# Mutating a minibinder against 4a-hydroxytetrahydrobiopterin dehydratase

The target is 4a-hydroxytetrahydrobiopterin dehydratase from Oceanospirillaceae.

Target sequence: MTDVLTEEELKSHLIRYPEWHRESVGGVACVRRIWIFDNFIDAFRFAGRVAELAEKYNHHPQLTVSWGELAVAWWSHDAGGVTQADLEMVALCDHLST

Starting binder: MNNMSEEEFKKEVIRLYKMYLSSPDPGVLIFPIAKDEFSEEAREWLEALREKYKDKFEVTFYDADN

Structure prediction before any mutation:
């Protein structure tokens, strides 16, 4: 079983990732970042890049694609919260936008 | 250019959704812009896909000013 990070552990890790925020989806903790684009297609294409990364590591986020916006939310469904695996994906996602 | 043909768009939607088909991981939510930016055929295709795979895939058309 993958261990869910405590709120203190998560807070400590998120200091390194200032654009990611602790949020809740259906009562379950997640970490979420929103990227802004000029239009729907740019957001959709970037979602495809995140999905490729997720497929490579076999861990997939919730992707929400809207006009000019991509929201990416990580949590571990089987664990019921944010785990170290989610933070590894956060770091990888941050590198996509350099 | 950031324009994408409807055929390319359809292929990418299917690719994204297939990554989630056999996994307990979260889904893909797509909120395309105003209805008139997609052909009637593309909109019907998206609705059929949404209905078929509604556990992991959501599409909602809306007016563009939000």
């Amino acid at each position: 079983m993958t261990d869910v990070l405590t709120e203190e552990e998560l807070k400590s890790h998120l200091i390194r990732y200032p654009e990611w925020h602790r949020e809740s989806v259906g009562g379950v903790a997640c970490v979420r970042r929103i990227w802004i684009f000029d239009n729907f297609i740019d957001a959709f294409r970037f979602a495809g890049r995140v999905a490729e990364l997720a497929e490579k590591y076999n861990h997939h986020p919730q992707l929400t694609v809207s006009w000019g916006e991509l929201a990416v939310a990580w949590w571990s469904h089987d664990a019921g919260g944010v785990t170290q695996a989610d933070l590894e994906m956060v770091a990888l996602c941050d590198h996509l936008s350099t | 250019m950031n324009n994408m043909s409807e055929e390319e768009f359809k292929k990418e939607v299917i690719r994204l959704y297939k990554m989630y088909l056999s996994s307990p991981d979260p889904g893909v939510l797509i909120f395309p812009i105003a209805k008139d930016e997609f052909s009637e055929e593309a909109r019907e295709w998206l609705e059929a896909l949404r209905e078929k795979y509604k556990d992991k895939f959501e599409v909602t058309f809306y007016d563009a000013d939000n």

All structures and binding outcomes here are computed predictions, not measurements.

## 1. Met19Ala

Met19, in the binder's first helix, rests against the target's Ala51 and Glu55. Which way does predicted affinity move with Met19Ala?

Downward, so the starting design remains the current lead. Ala19 still touches target Glu55 and adds a backbone hydrogen bond to His60, but no longer reaches Ala51. A methyl group is probably too short to cover this part of the target's helix.

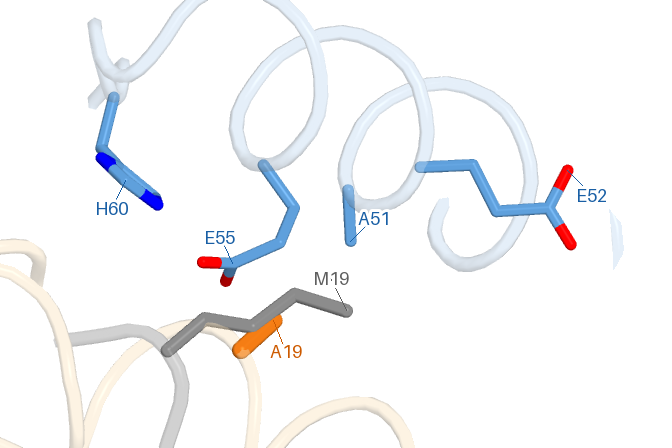
Met19Ala, with the old side chain in gray, the new one in orange, and target Ala51, Glu52, Glu55 and His60 in blue. Throughout, dashed lines are the polar contacts of just the one model drawn; only those that persist from model to model count as bonds in the text.

## 2. Val28Lys + Phe31Leu

In the binder's first strand, Val28 grazes target Leu63, while Phe31 lies on target Thr64 and Ser66 and pairs its backbone with Val65. Is Val28Lys + Phe31Leu an improvement over the current lead?

No, it is predicted to be a step backward. Lys28 gains a backbone hydrogen bond to target Leu63, but Leu31 only touches target Val65, losing its pairing and both other contacts. Looser strand pairing may be responsible, though neither mutation is isolated here.

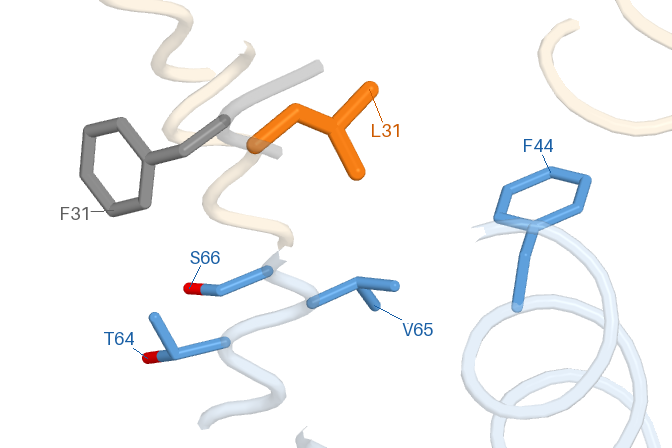
Phe31Leu beside target Phe44, Thr64, Val65 and Ser66.

## 3. Phe9Val + Arg15Gly

In the binder's first helix, Phe9 contacts target Phe40 and Phe44, and Arg15 forms a salt bridge with target Glu52. Does Phe9Val + Arg15Gly make a weaker binder?

Yes, far weaker in the prediction, which finds no reliable placement on the target. Valine offers less nonpolar surface, while glycine removes a charge and tends to destabilize helices. Either could contribute.

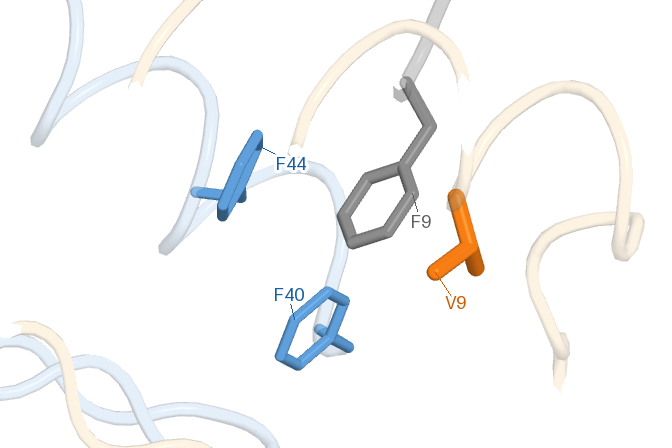
Phe9Val with target Phe40 and Phe44.

## 4. Met19Ile + Gly27Val + Val28Lys

Binder Met19 touches target Ala51 and Glu55. The binder's loop residue Gly27 pairs its backbone with target Leu63, which binder Val28 only brushes. Is Met19Ile + Gly27Val + Val28Lys tolerated without loss of affinity?

Yes, and predicted affinity even improves, making this mutant the current lead. Ile19 keeps methionine's partners, Val27 settles against target His60, Pro61, Gln62 and Trp75, and Lys28 takes over the backbone bond to Leu63. Valine plausibly fills space that glycine leaves empty, but the gain belongs to the three together.

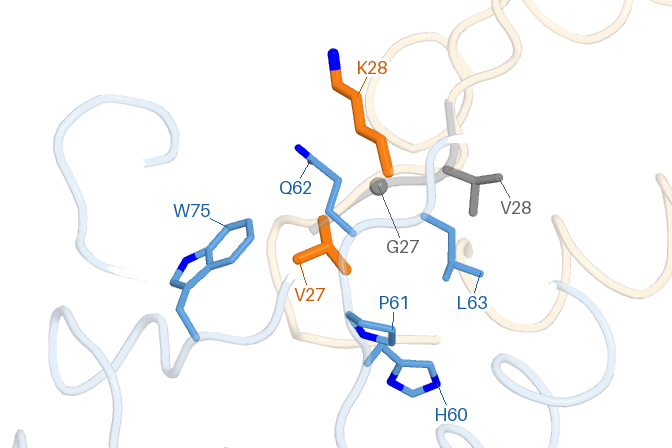
Gly27Val + Val28Lys near target His60, Pro61, Gln62, Leu63 and Trp75.

## 5. Pro32Ile

Pro32, in the binder's first strand, now lies against target Thr64 and Ser66. Would one anticipate that Pro32Ile binds less well than the current lead?

No, better binding is expected, and the mutation is carried forward. Ile32 keeps both contacts and adds a backbone hydrogen bond with target Val65. Proline has no amide hydrogen to donate, so replacing it probably lets the strands pair further.

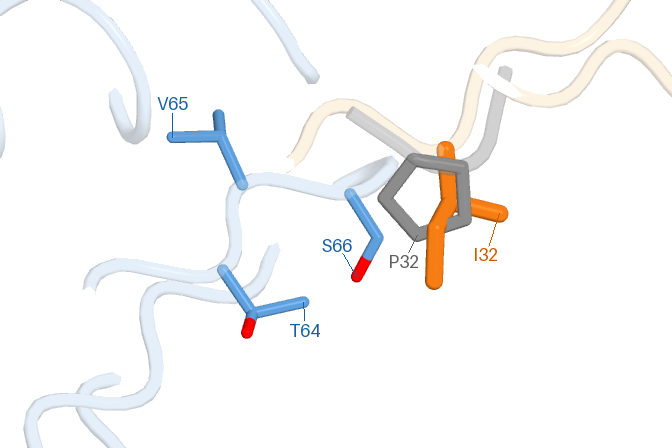
Pro32Ile alongside target Thr64, Val65 and Ser66.

## 6. Ile30Gln

On the same binder strand, Ile30 touches target Gln62 and Thr64 and makes backbone hydrogen bonds with Leu63 and Val65. Where does Ile30Gln move the affinity?

Nowhere much: predicted affinity stays put, and the current lead keeps Ile30. Gln30 preserves the backbone bonds and hydrogen-bonds to target Gln62 and Thr64. These polar neighbors seem to accept hydrogen bonding about as readily as nonpolar packing.

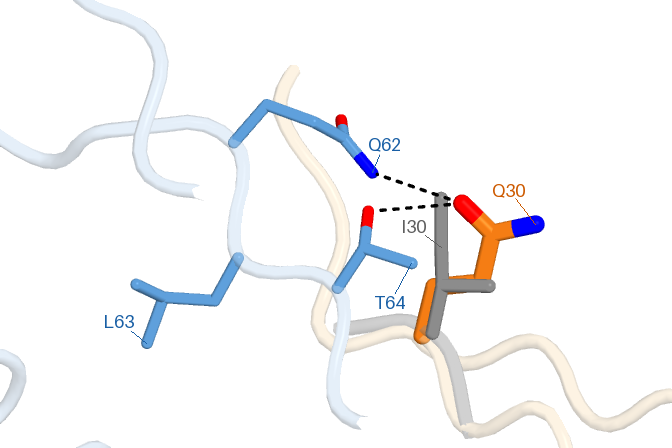
Ile30Gln opposite target Gln62, Leu63 and Thr64.

## 7. Phe9Tyr + Ile32Asn

Binder Phe9 meets target Phe40 and Phe44, while binder Ile32 covers target Thr64 and Ser66 and pairs with Val65. Does Phe9Tyr + Ile32Asn improve on the current lead?

No, modelled binding worsens. Asn32 keeps the pairing and hydrogen-bonds to target Ser66, but leaves Thr64. Binder Tyr9 and Phe31 both lose target Phe40. The added hydroxyl may disturb this aromatic cluster, although asparagine could share the blame.

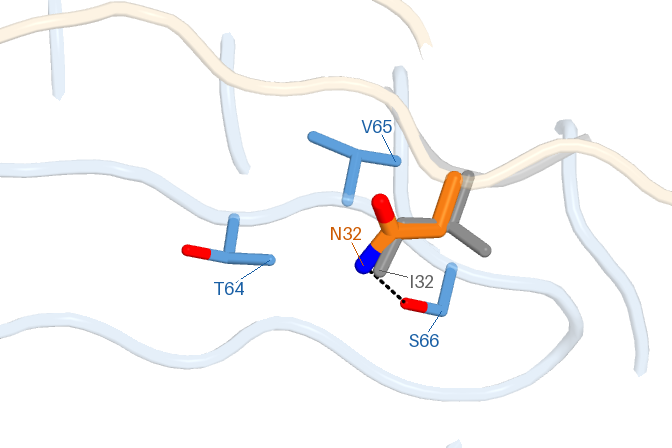
Ile32Asn with target Thr64, Val65 and Ser66.

## 8. Met4Ile + Ile33Val

Met4, in the binder's opening loop, spans target Ile41, Phe44 and Arg45. Ile33, in its first strand, touches target Phe40. Does Met4Ile + Ile33Val weaken binding?

Yes, predicted binding is weaker. Val33 still meets target Phe40 and binder Phe9 picks up target Ile41, but Ile4 retains only Ile41. Branched isoleucine probably lacks the reach of flexible methionine, though the smaller valine may also cost something.

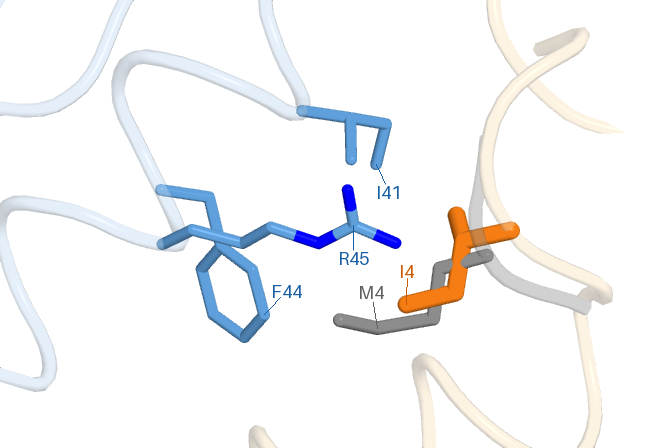
Met4Ile near target Ile41, Phe44 and Arg45.

## 9. Tyr20Leu + Val27Ala

Tyr20, in the binder's first helix, contacts target His60, Pro61 and Leu63 and hydrogen-bonds to the Pro61 backbone. Binder Val27 touches target His60, Pro61, Gln62 and Trp75. Is Tyr20Leu + Val27Ala tolerated without loss of affinity?

No, computed affinity is lost. Each new residue reaches only target His60, although binder Pro26 gains target Trp75. The smaller side chains likely leave this region underfilled, and leucine cannot replace tyrosine's hydrogen bond.

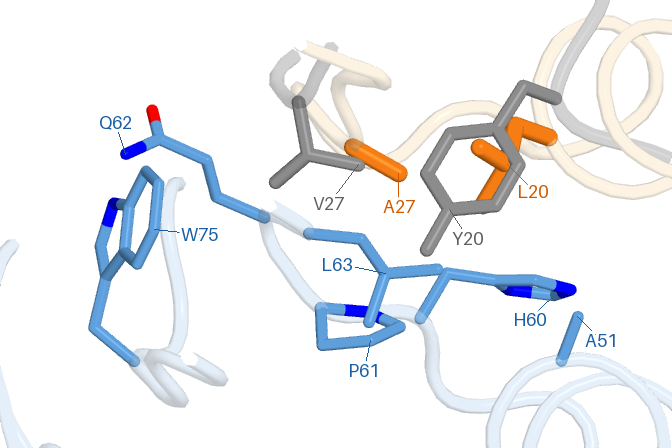
Tyr20Leu + Val27Ala around target His60, Pro61, Gln62, Leu63 and Trp75.

## 10. Met4Ile + Asp25Leu + Tyr62His

Binder Met4 lies across target Ile41, Phe44 and Arg45. Asp25, in a binder loop, hydrogen-bonds to the target's His60 backbone, and Tyr62, in the binder's second strand, skims target Trp67. Should one expect poorer binding from Met4Ile + Asp25Leu + Tyr62His?

Yes, much weaker binding is expected. Ile4 again holds only target Ile41, Leu25 merely brushes target His77, and His62 has no lasting partner. Binder Val27 also loses target Gln62 and Trp75. Removing aspartate's hydrogen bond may loosen the loop, compounding the losses at position 4.

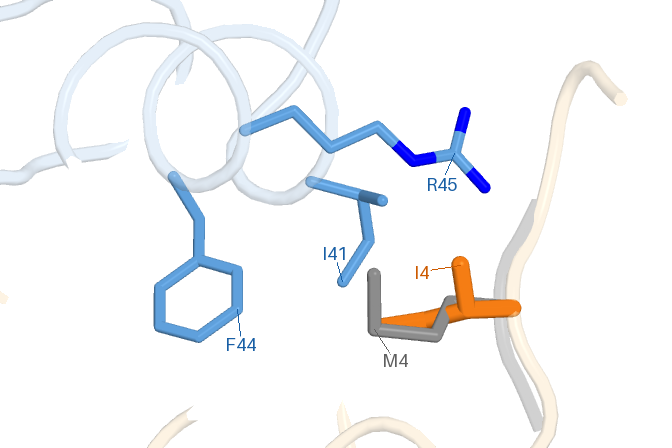
Met4Ile beside target Ile41, Phe44 and Arg45.

## 11. Glu12Arg + Asp25Lys + Phe38Glu

The binder's helical Glu12 leans on target Phe44. In its loops, Asp25 bonds to the target's His60 backbone and Phe38 touches target Phe40. Which way does affinity move with Glu12Arg + Asp25Lys + Phe38Glu?

Sharply downward in the prediction, with no trustworthy bound structure from which to read contacts. Two charge reversals and a new charge beside a nonpolar patch are all plausible causes.

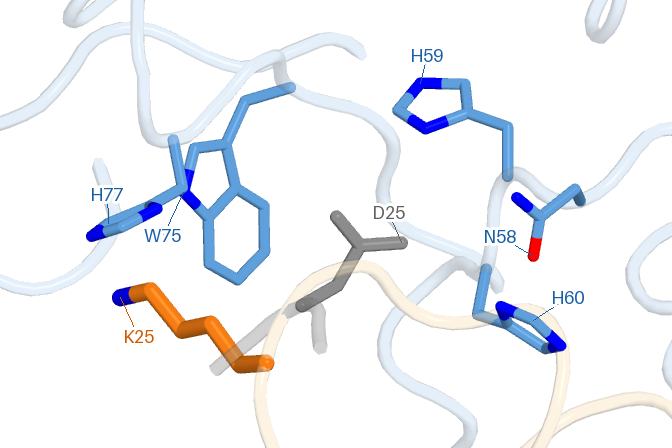
Asp25Lys laid onto the earlier design's pose, near target Asn58, His59, His60, Trp75 and His77.

## 12. Arg15His + Tyr20Trp + Asp25Thr

Binder Arg15 forms a salt bridge with target Glu52. Binder Tyr20 sits against target His60, Pro61 and Leu63, bonding to the Pro61 backbone as binder Asp25 does to that of His60. Is Arg15His + Tyr20Trp + Asp25Thr an improvement?

No, it is a large predicted step backward. His15 makes only a hydrogen bond to target Glu52, Trp20 adds target Ala51 to its neighbors, and Thr25 shifts to target His77. Both bonds to the target's backbone disappear, suggesting that extra bulk does not make up for well-placed polar groups.

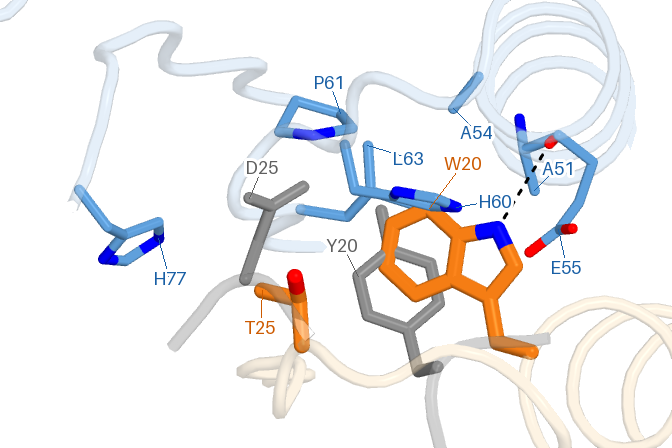
Tyr20Trp + Asp25Thr among target Ala51, His60, Pro61, Leu63 and His77.

## 13. Asp36Asn + Glu37Leu

In the loop after the binder's first strand, Asp36 has no consistent target partner and Glu37 rests on target Phe40. Does Asp36Asn + Glu37Leu make a weaker binder?

No, it is predicted to make a stronger one, which becomes the current lead. The partners are unchanged: Leu37 touches target Phe40 and Asn36 stays unengaged. Leucine likely suits an aromatic ring better than a carboxylate does, though removing the charge at position 36 may also help.

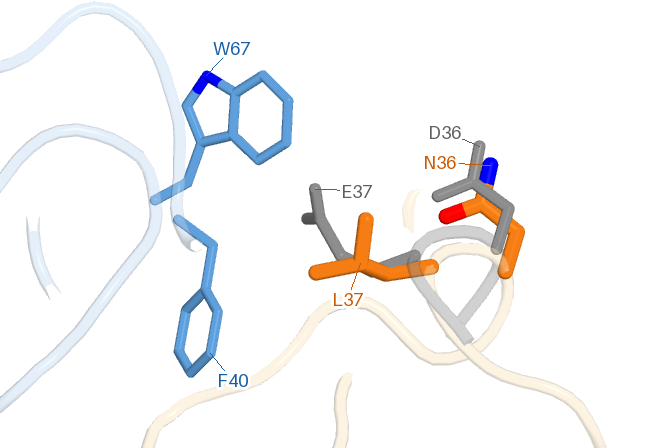
Asp36Asn + Glu37Leu with target Phe40 and Trp67.

## 14. Tyr20Leu + Asp25Ser + Leu37Lys

Binder Tyr20 and Asp25 hydrogen-bond to the target's backbone at Pro61 and His60, respectively, and binder Leu37 covers target Phe40. Is Tyr20Leu + Asp25Ser + Leu37Lys tolerated without loss of affinity?

No, much of the predicted affinity is lost, and the bound arrangement becomes uncertain. Leucine lacks tyrosine's hydroxyl, serine is shorter than aspartate, and lysine brings charge back beside target Phe40, so two regions may suffer at once.

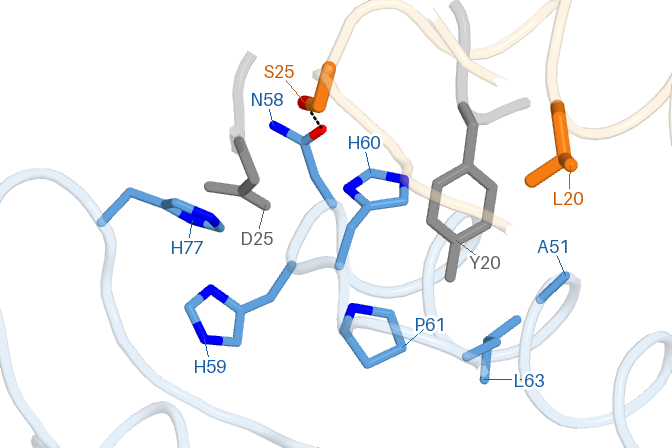
Tyr20Leu + Asp25Ser with target His59, His60, Pro61 and Leu63.

## 15. Arg15Ala + Asp25Glu

Binder Arg15 touches target Glu52 and pairs with its charge, while binder Asp25 bonds to the target's His60 backbone. Would one anticipate weaker binding from Arg15Ala + Asp25Glu?

No, comparable binding is predicted, and the current lead stands. Ala15 loses steady contact, while Glu25 keeps the bond to the backbone and adds packing and hydrogen bonds with target His59 and His60. Either the salt bridge matters little or glutamate offsets its loss.

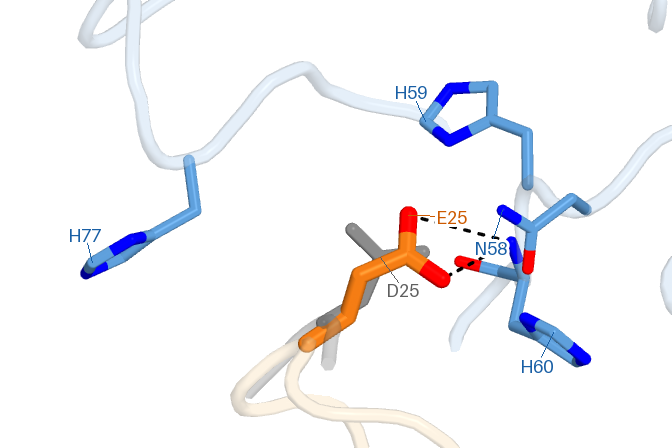
Asp25Glu near target Asn58, His59, His60 and His77.

## 16. Phe9Thr

The ring of binder Phe9 lies against target Phe40 and Phe44. Which direction does affinity take with Phe9Thr?

Computed affinity falls steeply. Thr9 touches only target Phe44, and binder Phe31 also loses target Phe40. This lone mutation suggests that phenylalanine holds the aromatic cluster together, consistent with the declines in mutants carrying valine or tyrosine here.

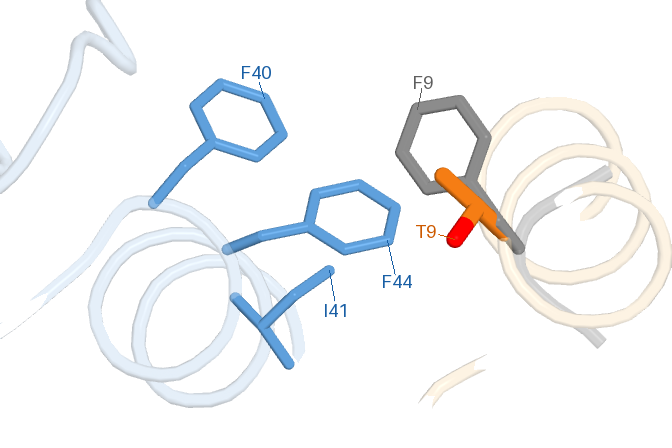
Phe9Thr facing target Phe40, Ile41 and Phe44.

## 17. Pro26Asn + Lys54Pro

In the binder's loops, Pro26 touches target His77, while Lys54 has no persistent target contact. Is Pro26Asn + Lys54Pro an improvement over the current lead?

Yes, a predicted improvement, and both mutations are kept. Asn26 adds a hydrogen bond to target His77, binder Pro24 reaches target Asn58, and binder Asp25 gains contact with target His59 and another hydrogen bond to His60. This loop may now fit more closely. Pro54 remains unengaged, so contacts do not explain any part it plays.

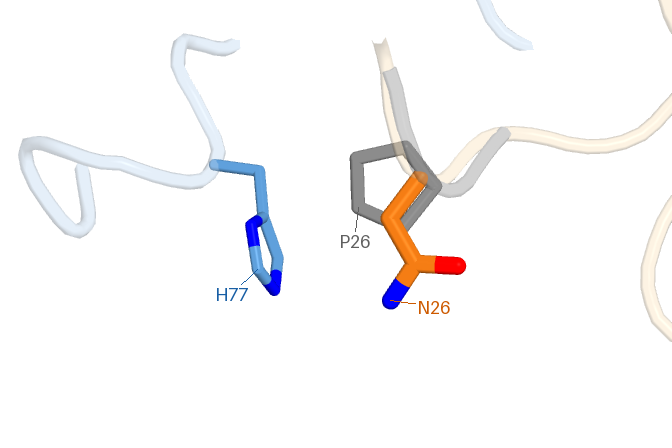
Pro26Asn next to target His77.

## 18. Phe31Leu

Binder Phe31 now faces target Phe40, Phe44 and Val65, its strand apparently having shifted by one residue since the start. Does Phe31Leu weaken binding?

No, predicted binding is about unchanged, and the current lead keeps Phe31. Leu31 loses target Phe40 but retains Phe44 and Val65, so a sizable nonpolar side chain seems sufficient. In mutant 2, the same mutation starts from different contacts and accompanies Val28Lys, which may explain the different outcome.

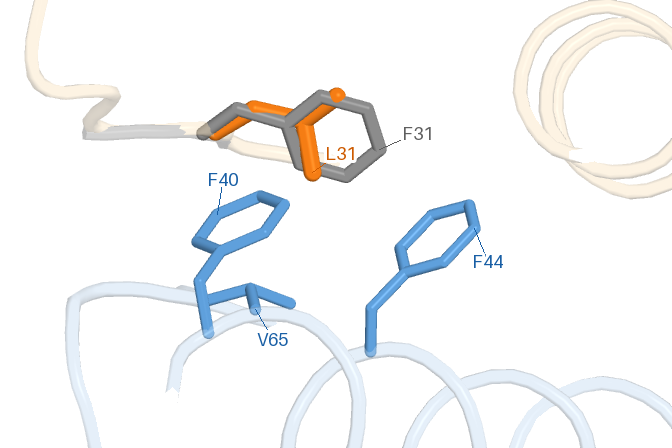
Phe31Leu against target Phe40, Phe44 and Val65.

## What this target wants from a binder

The best design is mutant 17, predicted to bind far better than the start. It carries Met19Ile + Pro26Asn + Gly27Val + Val28Lys + Pro32Ile + Asp36Asn + Glu37Leu + Lys54Pro.

Final binder: MNNMSEEEFKKEVIRLYKIYLSSPDNVKLIFIIAKNLFSEEAREWLEALREKYPDKFEVTFYDADN

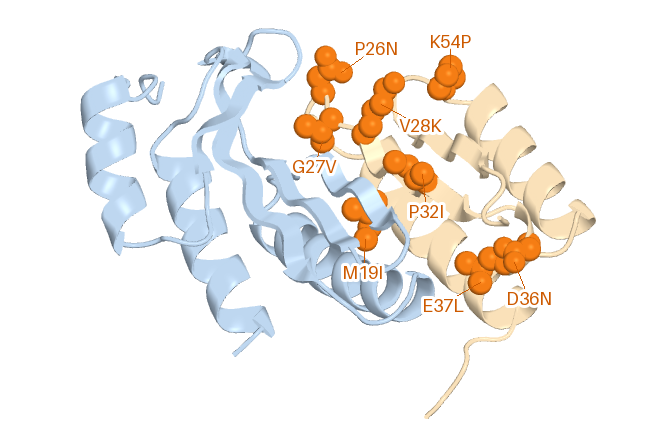
The final complex, with the target in pale blue, the binder in pale orange and side chains that differ from the start as orange spheres.

The predictions favor nonpolar cover over target Phe40 and Phe44. Binder Phe9 is the clearest requirement, surrounded by Met4, Val13, Leu16, Ile33, Leu37, Phe38 and either phenylalanine or leucine at position 31. Nearby, binder position 19 appears to need enough bulk to reach target Ala51.

They also favor backbone pairing of binder positions 28, 30 and 32 with target Leu63 and Val65. Position 30 accepts isoleucine or glutamine, while position 32 prefers isoleucine to proline. Around target His60, Pro61 and His77, the favored binder residues are Tyr20, an acidic residue at 25, Asn26 and a space-filling Val27, although this evidence comes from combined mutations.

The predictions argue against small or polar residues at binder position 9 and alanine at 19. More tentatively, they disfavor isoleucine at 4, charges at 37 or 38, and side chains at 20 and 25 that give up their hydrogen bonds to the target's backbone.